The target is an integron gene cassette protein.

Target sequence (residues cited without a prefix): MTNFTSRELSKHERWVIAYEELVASLTDGFDMSIYEYTNDVSCRQRLEDERTEPGVQELWQRVELADSRLQEILRPTKRCIHGSYPPECFWYWGYPPNSPELESDLKAIDAL

Starting antibody Fv (heavy chain HC and light chain LC, each numbered sequentially): VH: EVQLVESGGGVVQPGRSLRLSCAASEFTNIYSIFHWVRQAPGKGLEWVALILGEGTNKYYADSVKGRFTISRDNSKNTLYLQMNSLRAEDTAVYYCARSEIFPPPDSLNRRVWGQGTTVTVSS VL: EIVMTQSPAFMSATPGDKVNISCKASQDLIFFVNWYQQKPGEAAIFIIQEADILLPGISPRFSGSGYGTDFTLTINNIESEDAAYYFCLQRKKSPNTFGGGTKVEIK

Modelled complex:
């Protein structure tokens, strides 16, 4: 078991903070391509993939709160926008409003 | 698995044009992103351009904007880089590469670089 | 754009050594760093995804670690076949940018 100091965030805390910050920023829209967008939301997928890790389970209430907020922001897509994930992976089945470059990219892959 | 083979390099004078091709063994996936990347002699790698979807969205490095055009022809499984107004600093080995919008979580083969084609711009 | 600073540029190792190669980013990458191996005259091959995920078919002697801005590729029990050029790539933000590379020689 690895102890971290009280002054340093664990890698899982950093991932959760990144996800929380992403969700907060998406209320104002998104001004980059699908490439940056799917990278950003993949933090949530990595948390899902490691959900059984104690470090992730300790933080899961924060993840669930951010999930609630993200689900209120996202508009639906016609298909998964990254990988082959089921609709339960909602972060890959939506896009924020006010995202013109991303919307153009989504149309290019027949997701809108 | 995807294999990529670049061609069309050569020696050209500054100000001239050259068209690079990248033949792909599997090309029809609209979810793939194709890139051109270059490496000048003795230098690190530099991203050049990418193309998304069926060829509608294209992005370029500032160093090549207005001079280079990336395109794809899905019927021929081929990616192109049209390079106009070539400069000496464009001298490099040019690679095509693929990244995935839809990678399977357990994909065994994410190795999608070609072997390169050499462009030399000199008088 | 995000600057990737890779070190060392060159190293010489003896079979059996443990080797560490560092990439430091000018911005927080979370885990969006990939590692590649390129042998002379060959295409680069992908060895580590997202900081620490070893790709299938790659020797378990290779590992990755790090988060944020500091990332490390580790080669345990290095073998002569590992002589190659190694480089990191950030894929968090376009344009994707590469580390300067590390040439590893085996004596």

Every structure and every change in binding described here comes from computation, and none has been checked by measurement.

Round 1. Suppose HC F102→I and LC F32→G are present. HC F102 rests against the target's H82, and LC F32 against its N39 and C43. Is the antibody predicted to become a poorer binder?

Prediction: Yes, a much poorer one. No reliable bound arrangement emerges, so the new contacts are unknown. Removing two aromatic rings probably costs packing surface. The starting design remains the incumbent, the best so far.

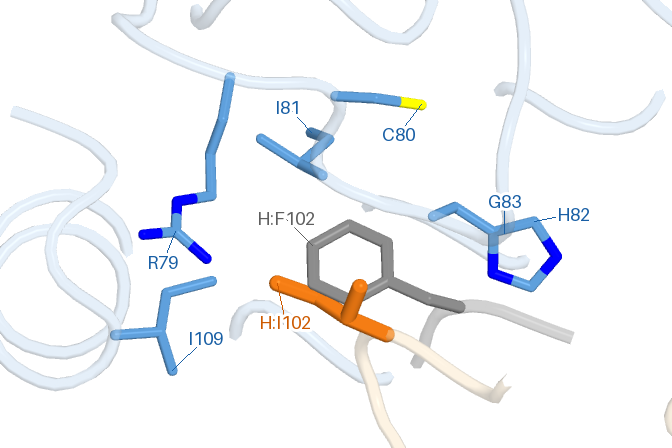
HC F102→I near target H82 and G83, with the old side chain gray, the new one orange and target residues blue. Here and below, any dashes link polar atoms that lie close in one sampled model; the discussion ignores those that don't recur across predictions.

Round 2. What impact do HC P103→D, LC I30→L and LC F31→D have on computed binding strength? HC P103 grazes H82 and G83, LC I30 lies against A18 and C43, and LC F31 against W15, C43 and R46.

Prediction: Binding strength decreases, and the edits are dropped. LC D31 forms a hydrogen bond to W15 and a salt bridge to R46, but LC L30 only brushes A18, and HC D103 only brushes H82. The antibody shifts and loses heavy-chain packing on Y35, D105 and I109, which may outweigh the new bonds.

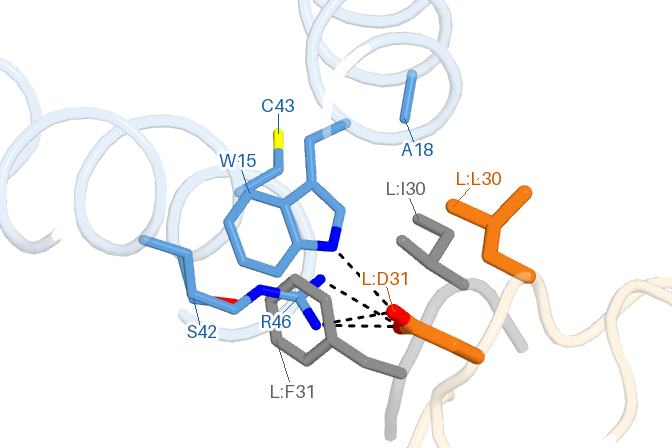
LC F31→D and LC I30→L beside target W15, A18, C43 and R46.

Round 3. Could HC P105→R, LC F31→D and LC R91→Y weaken the modelled interaction? HC P105 has no lasting contact, LC F31 touches W15, C43 and R46, and LC R91 hydrogen-bonds to N39.

Prediction: Unlikely; they should strengthen it greatly, and this design becomes the incumbent. LC D31 again bonds to W15 and R46, and LC Y91 makes backbone hydrogen bonds with Y35 and N39. The antibody resettles, bringing HC Y31 onto G83 and S84 and HC L50 onto Y35. This fit may offset having HC R105 near the similarly charged R46. Since LC D31 also appears in round 2, it cannot ensure a gain.

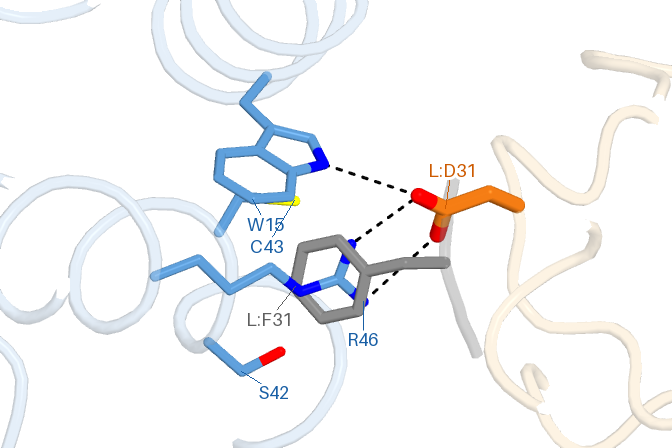
LC F31→D beside target W15, C43 and R46.

Round 4. Does a variant with HC Y31→W, HC F102→L and LC N96→H gain or lose predicted affinity? HC Y31 contacts G83 and S84, HC F102 nestles among S42, H82, Y85 and Y92, and LC N96 hydrogen-bonds to Y35.

Prediction: It loses a great deal, so the incumbent stays. HC W31 moves to I81 and I109, HC L102 has only a backbone bond to H82, and LC H96 touches Y35 without a hydrogen bond. Losing that bond and the phenylalanine's packing may both matter.

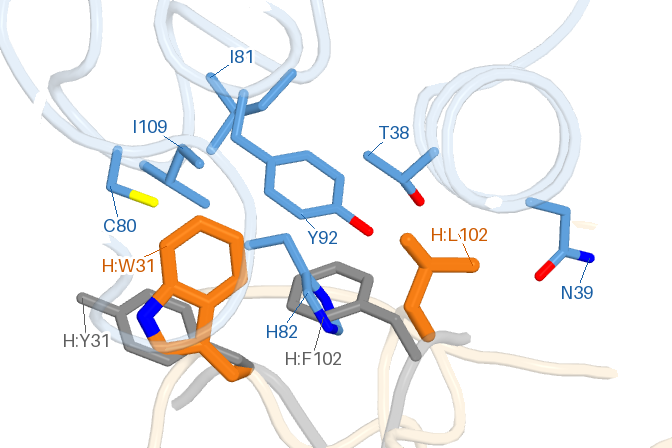
HC Y31→W and HC F102→L near target I81, H82 and I109, with the old binder overlaid on the new pose.

Round 5. Is tighter or looser binding expected after HC L50→Y and LC F32→H? HC L50 leans on Y35, and LC F32 on N39.

Prediction: Much looser, and neither edit is kept. HC Y50 still touches Y35 and hydrogen-bonds to S33 and E36, while LC H32 bonds to D40. The antibody shifts, however, pulling HC Y31 off G83 and S84 and breaking the salt bridge from HC E54 to R79. The added bonds apparently do not repay that disruption.

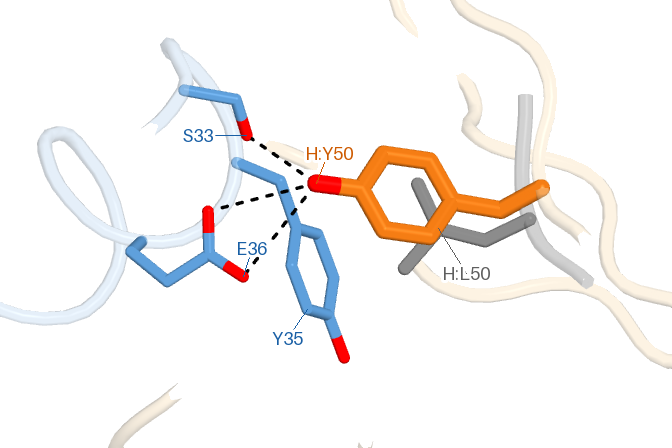
HC L50→Y beside target S33, Y35 and E36, with the old binder overlaid on the new pose.

Round 6. What happens to modelled binding with HC Y31→W, LC Y91→S and LC N96→Q? HC Y31 contacts G83 and S84, LC Y91 has backbone bonds with Y35 and N39, and LC N96 bonds to Y35.

Prediction: It likely goes down sharply, leaving the incumbent in place. LC S91 and LC Q96 preserve those bonds, while HC W31 moves to R79 and HC Y59 loses its bond to S33. The lost heavy-chain contacts may contribute, but no single edit can be blamed.

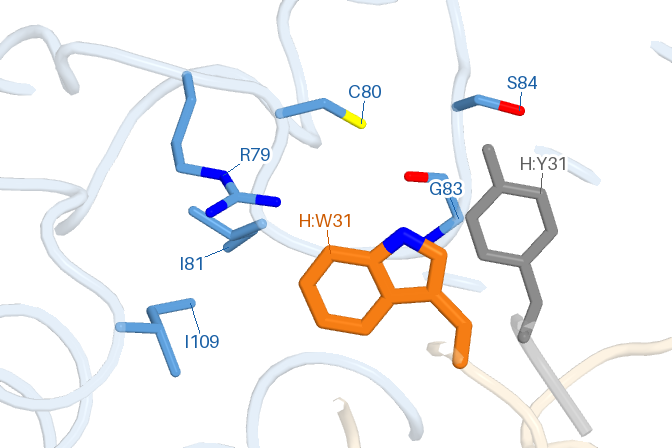
HC Y31→W near target R79, G83 and S84.

Round 7. Suppose HC I101→W and HC P104→G are present. HC I101 touches N39 and H82, while HC P104 has no regular partner. Is a poorer binder expected?

Prediction: No, a better one, and both edits carry forward. HC W101 keeps both contacts and also reaches T38 and S42, while HC G104 stays unengaged. The broad indole ring plausibly fills the space between the target's helix and its H82 loop, though glycine's flexibility could help too.

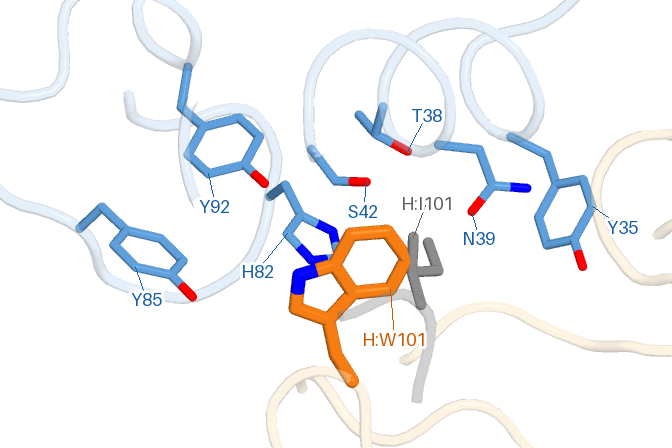
HC I101→W among target T38, N39, S42 and H82.

Round 8. How do HC Y59→D, LC F32→M and LC D52→A affect computed binding strength? HC Y59 bonds to S33 and lies against Y35, LC F32 touches N39, and LC D52 pairs with K11.

Prediction: Binding strength decreases, and the incumbent holds. LC M32 still meets N39, but HC D59 and LC A52 fall out of steady contact. Giving up a well-placed tyrosine and a salt bridge is the likely cost.

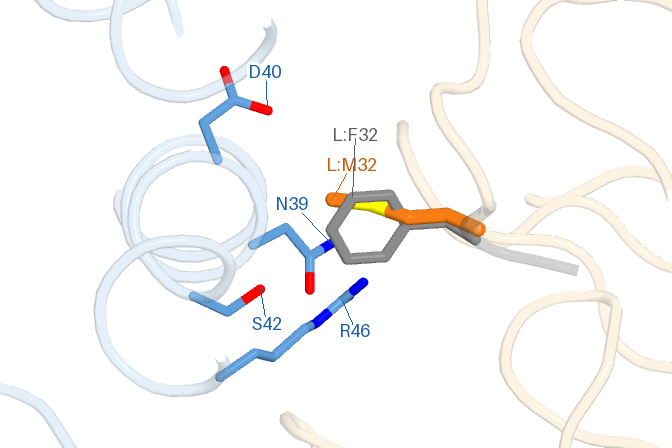
LC F32→M near target N39, D40 and R46.

Round 9. Could HC Y31→W and HC D106→K weaken the predicted interaction? HC Y31 sits on G83 and S84, bonding to the G83 backbone, and HC D106 has no stable contact.

Prediction: Unlikely; it should stay similar, and the edits are not adopted. HC W31 keeps the backbone bond and rests on H82 and G83, while HC K106 finds no partner. Tryptophan seems tolerable here, so the losses in rounds 4 and 6 may reflect its companion edits or the earlier incumbent.

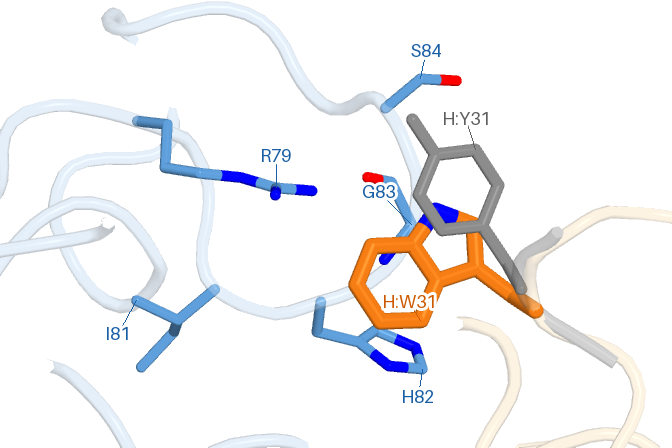
HC Y31→W beside target H82, G83 and S84.

Round 10. Is predicted affinity gained or lost with HC G55→A, HC F102→L and LC K92→R? HC G55 has no consistent contact, HC F102 now only skims Y85, and LC K92 has a backbone bond to N39 and a salt bridge to D40.

Prediction: It is gained, making this the incumbent. LC R92 keeps both interactions, HC L102 grazes H82 and Y85, and HC A55 remains unengaged. These contacts hardly explain the gain, though new hydrogen bonds from HC W101 to T38 and HC Y31 to the S84 backbone may help. Unlike in round 4, the phenylalanine has little packing to lose.

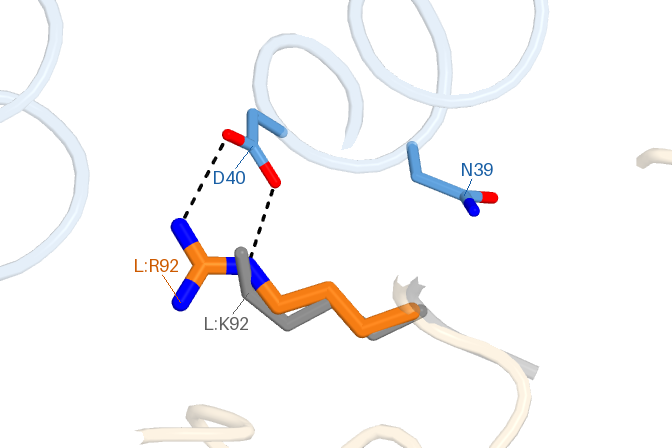
LC K92→R beside target N39 and D40.

Round 11. Tighter or looser modelled binding after HC Y31→H and LC S94→N? HC Y31 touches G83 and bonds to S84, while LC S94 touches Y35 and bonds to E36.

Prediction: Neither, really, so the incumbent stands. HC H31 retains only G83, and LC N94 keeps Y35 and the backbone bond to E36. The bonds to S84 disappear, as does that from HC W101 to T38, suggesting they are dispensable.

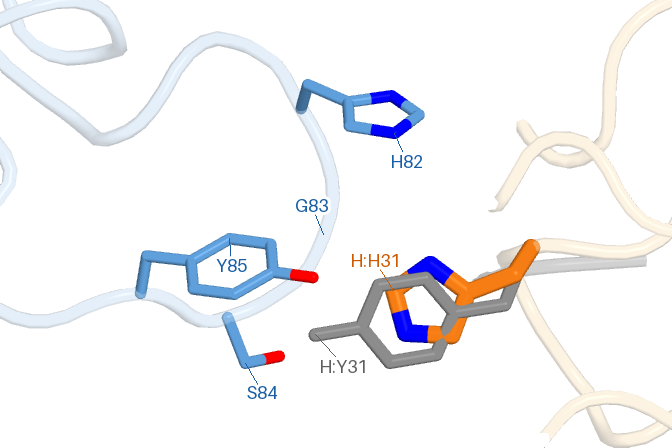
HC Y31→H near target G83 and S84.

Round 12. What happens to predicted binding with HC L50→T, HC Y59→N and LC N96→I? All three old residues meet Y35, LC N96 through a hydrogen bond, and HC Y59 also bonds to S33.

Prediction: It likely falls steeply, and the edits are discarded. HC T50 and HC N59 lose steady contact, and LC I96 only brushes Y35. Shorter side chains and a missing amide probably dismantle the cradle around this target tyrosine.

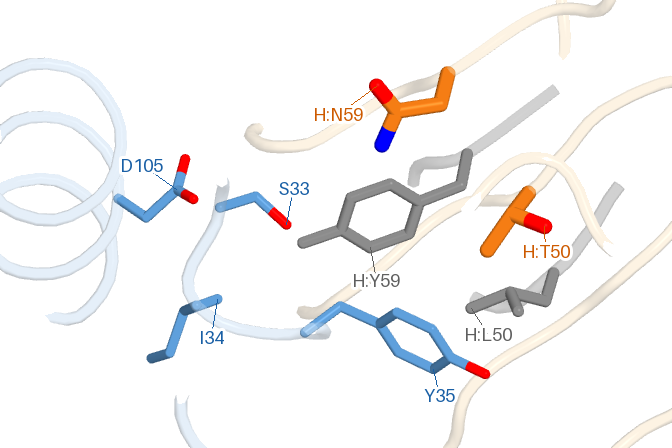
HC Y59→N and HC L50→T near target S33 and Y35.

Round 13. Suppose HC L50→Y and LC R92→D are made. HC L50 presses on Y35, and LC R92 bonds to N39 and pairs with D40. Is the predicted result a poorer binder?

Prediction: Yes, a far poorer one, and the incumbent is retained. The antibody shifts, HC Y50 scarcely meets Y35, and LC D92 sits near the likewise negative D40. LC K93 takes over the salt bridge, but repulsion and the bulkier ring probably count for more.

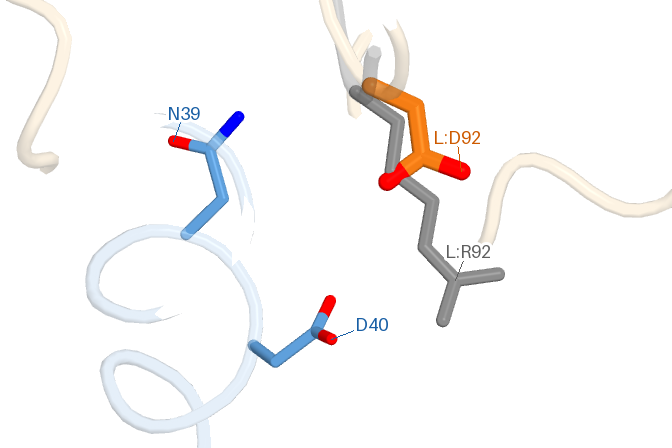
LC R92→D beside target N39 and D40.

Round 14. What is the impact of LC D31→Q and LC E50→D on computed binding strength? Both old residues form salt bridges with R46, LC E50 also lies against it, and LC D31 bonds to W15.

Prediction: Binding strength decreases greatly, and neither edit survives. LC Q31 makes only glancing contacts, LC D50 keeps its bridge without the packing, and LC D52 loses K11. Both charge and reach appear to matter on this basic patch.

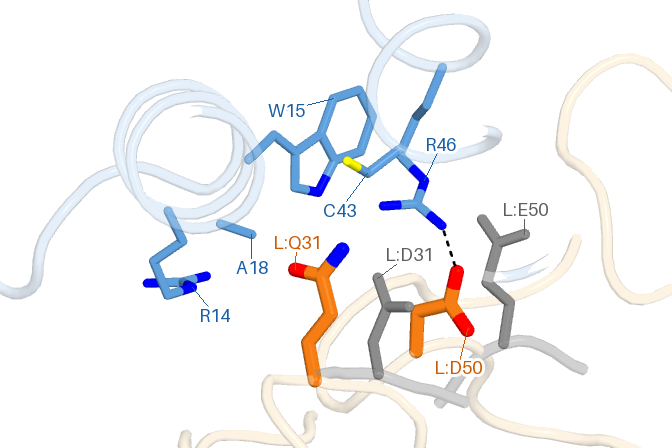
LC D31→Q and LC E50→D near target R14, W15 and R46.

Round 15. Could HC L50→I, HC Y59→F and LC K93→T weaken the modelled interaction? HC L50 and HC Y59 touch Y35, the latter also bonding to S33, and LC K93 lies along M32 and E36.

Prediction: Yes, they likely weaken it, so the incumbent stays. HC I50 loses Y35, HC F59 keeps only its packing against S33, and LC T93 touches just E36. Even conservative swaps seem costly here, perhaps because leucine's shape and tyrosine's hydroxyl both contribute.

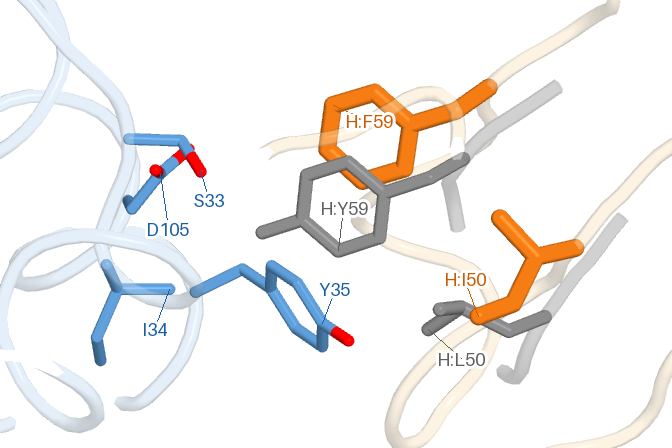
HC Y59→F and HC L50→I near target S33 and Y35.

Round 16. Does a variant with HC P103→Q, LC I30→R and LC E50→Y gain or lose predicted affinity? HC P103 rests on Q45 and R46, LC I30 on A18 and C43, and LC E50 pairs with R46.

Prediction: It loses heavily and is set aside. The antibody shifts, with HC Q103 bonding to N39, LC R30 pairing with D40, and LC Y50 bonding to S42 while touching R46. These links apparently cannot replace the original packing and salt bridge.

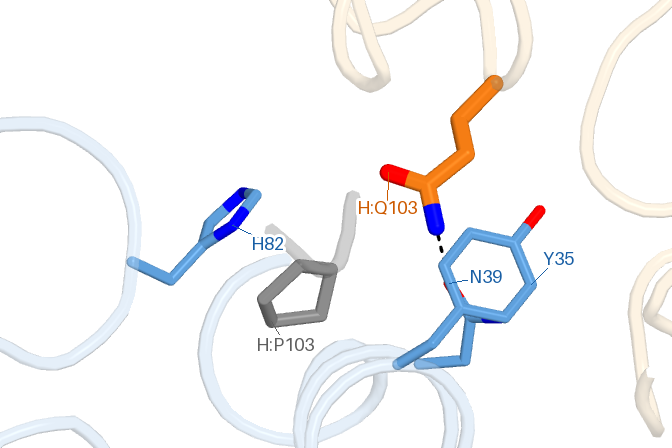
HC P103→Q near target Y35, N39 and H82, with the old binder overlaid on the new pose.

The best design overall is the incumbent from round 10, predicted to bind far better than the start. It carries HC G55→A, HC I101→W, HC F102→L, HC P104→G, HC P105→R, LC F31→D, LC R91→Y and LC K92→R.

Its sequence: VH: EVQLVESGGGVVQPGRSLRLSCAASEFTNIYSIFHWVRQAPGKGLEWVALILGEATNKYYADSVKGRFTISRDNSKNTLYLQMNSLRAEDTAVYYCARSEWLPGRDSLNRRVWGQGTTVTVSS VL: EIVMTQSPAFMSATPGDKVNISCKASQDLIDFVNWYQQKPGEAAIFIIQEADILLPGISPRFSGSGYGTDFTLTINNIESEDAAYYFCLQYRKSPNTFGGGTKVEIK

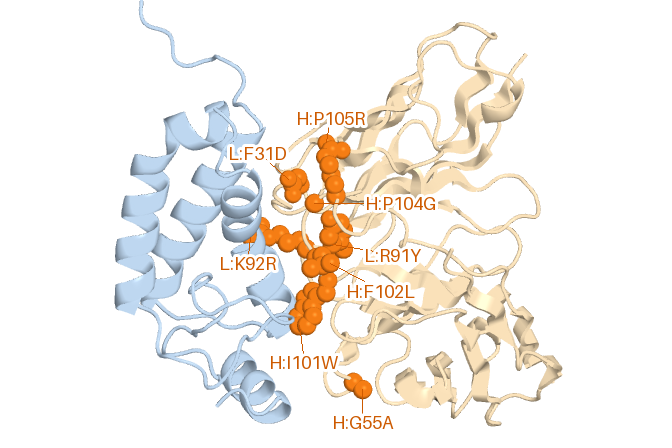
The whole final complex, with the target pale blue, the binder pale orange and side chains that differ from the start as orange spheres.

What does this target want from a binder? Because the edits come in groups, each preference is an inference. Around Y35, the predictions favor a close-fitting cradle of leucine at HC 50, tyrosine at HC 59 and a hydrogen-bonding asparagine at LC 96. Between T38 and H82 they favor a large aromatic, HC W101, and near N39 they favor LC F32 and LC Y91, with the nonpolar LC I30 against A18 and C43. They also favor complementary charges: LC D31 and LC E50 for R46, LC D52 for K11, and a basic residue at LC 92 for D40.

With HC W101 in place, the predictions tolerate other aromatics at HC 31 and leucine at HC 102. They disfavor reshaping the Y35 cradle, replacing LC F32, facing D40 with an acid, neutralizing the partners of R46, and trading established packing for extra polar bonds.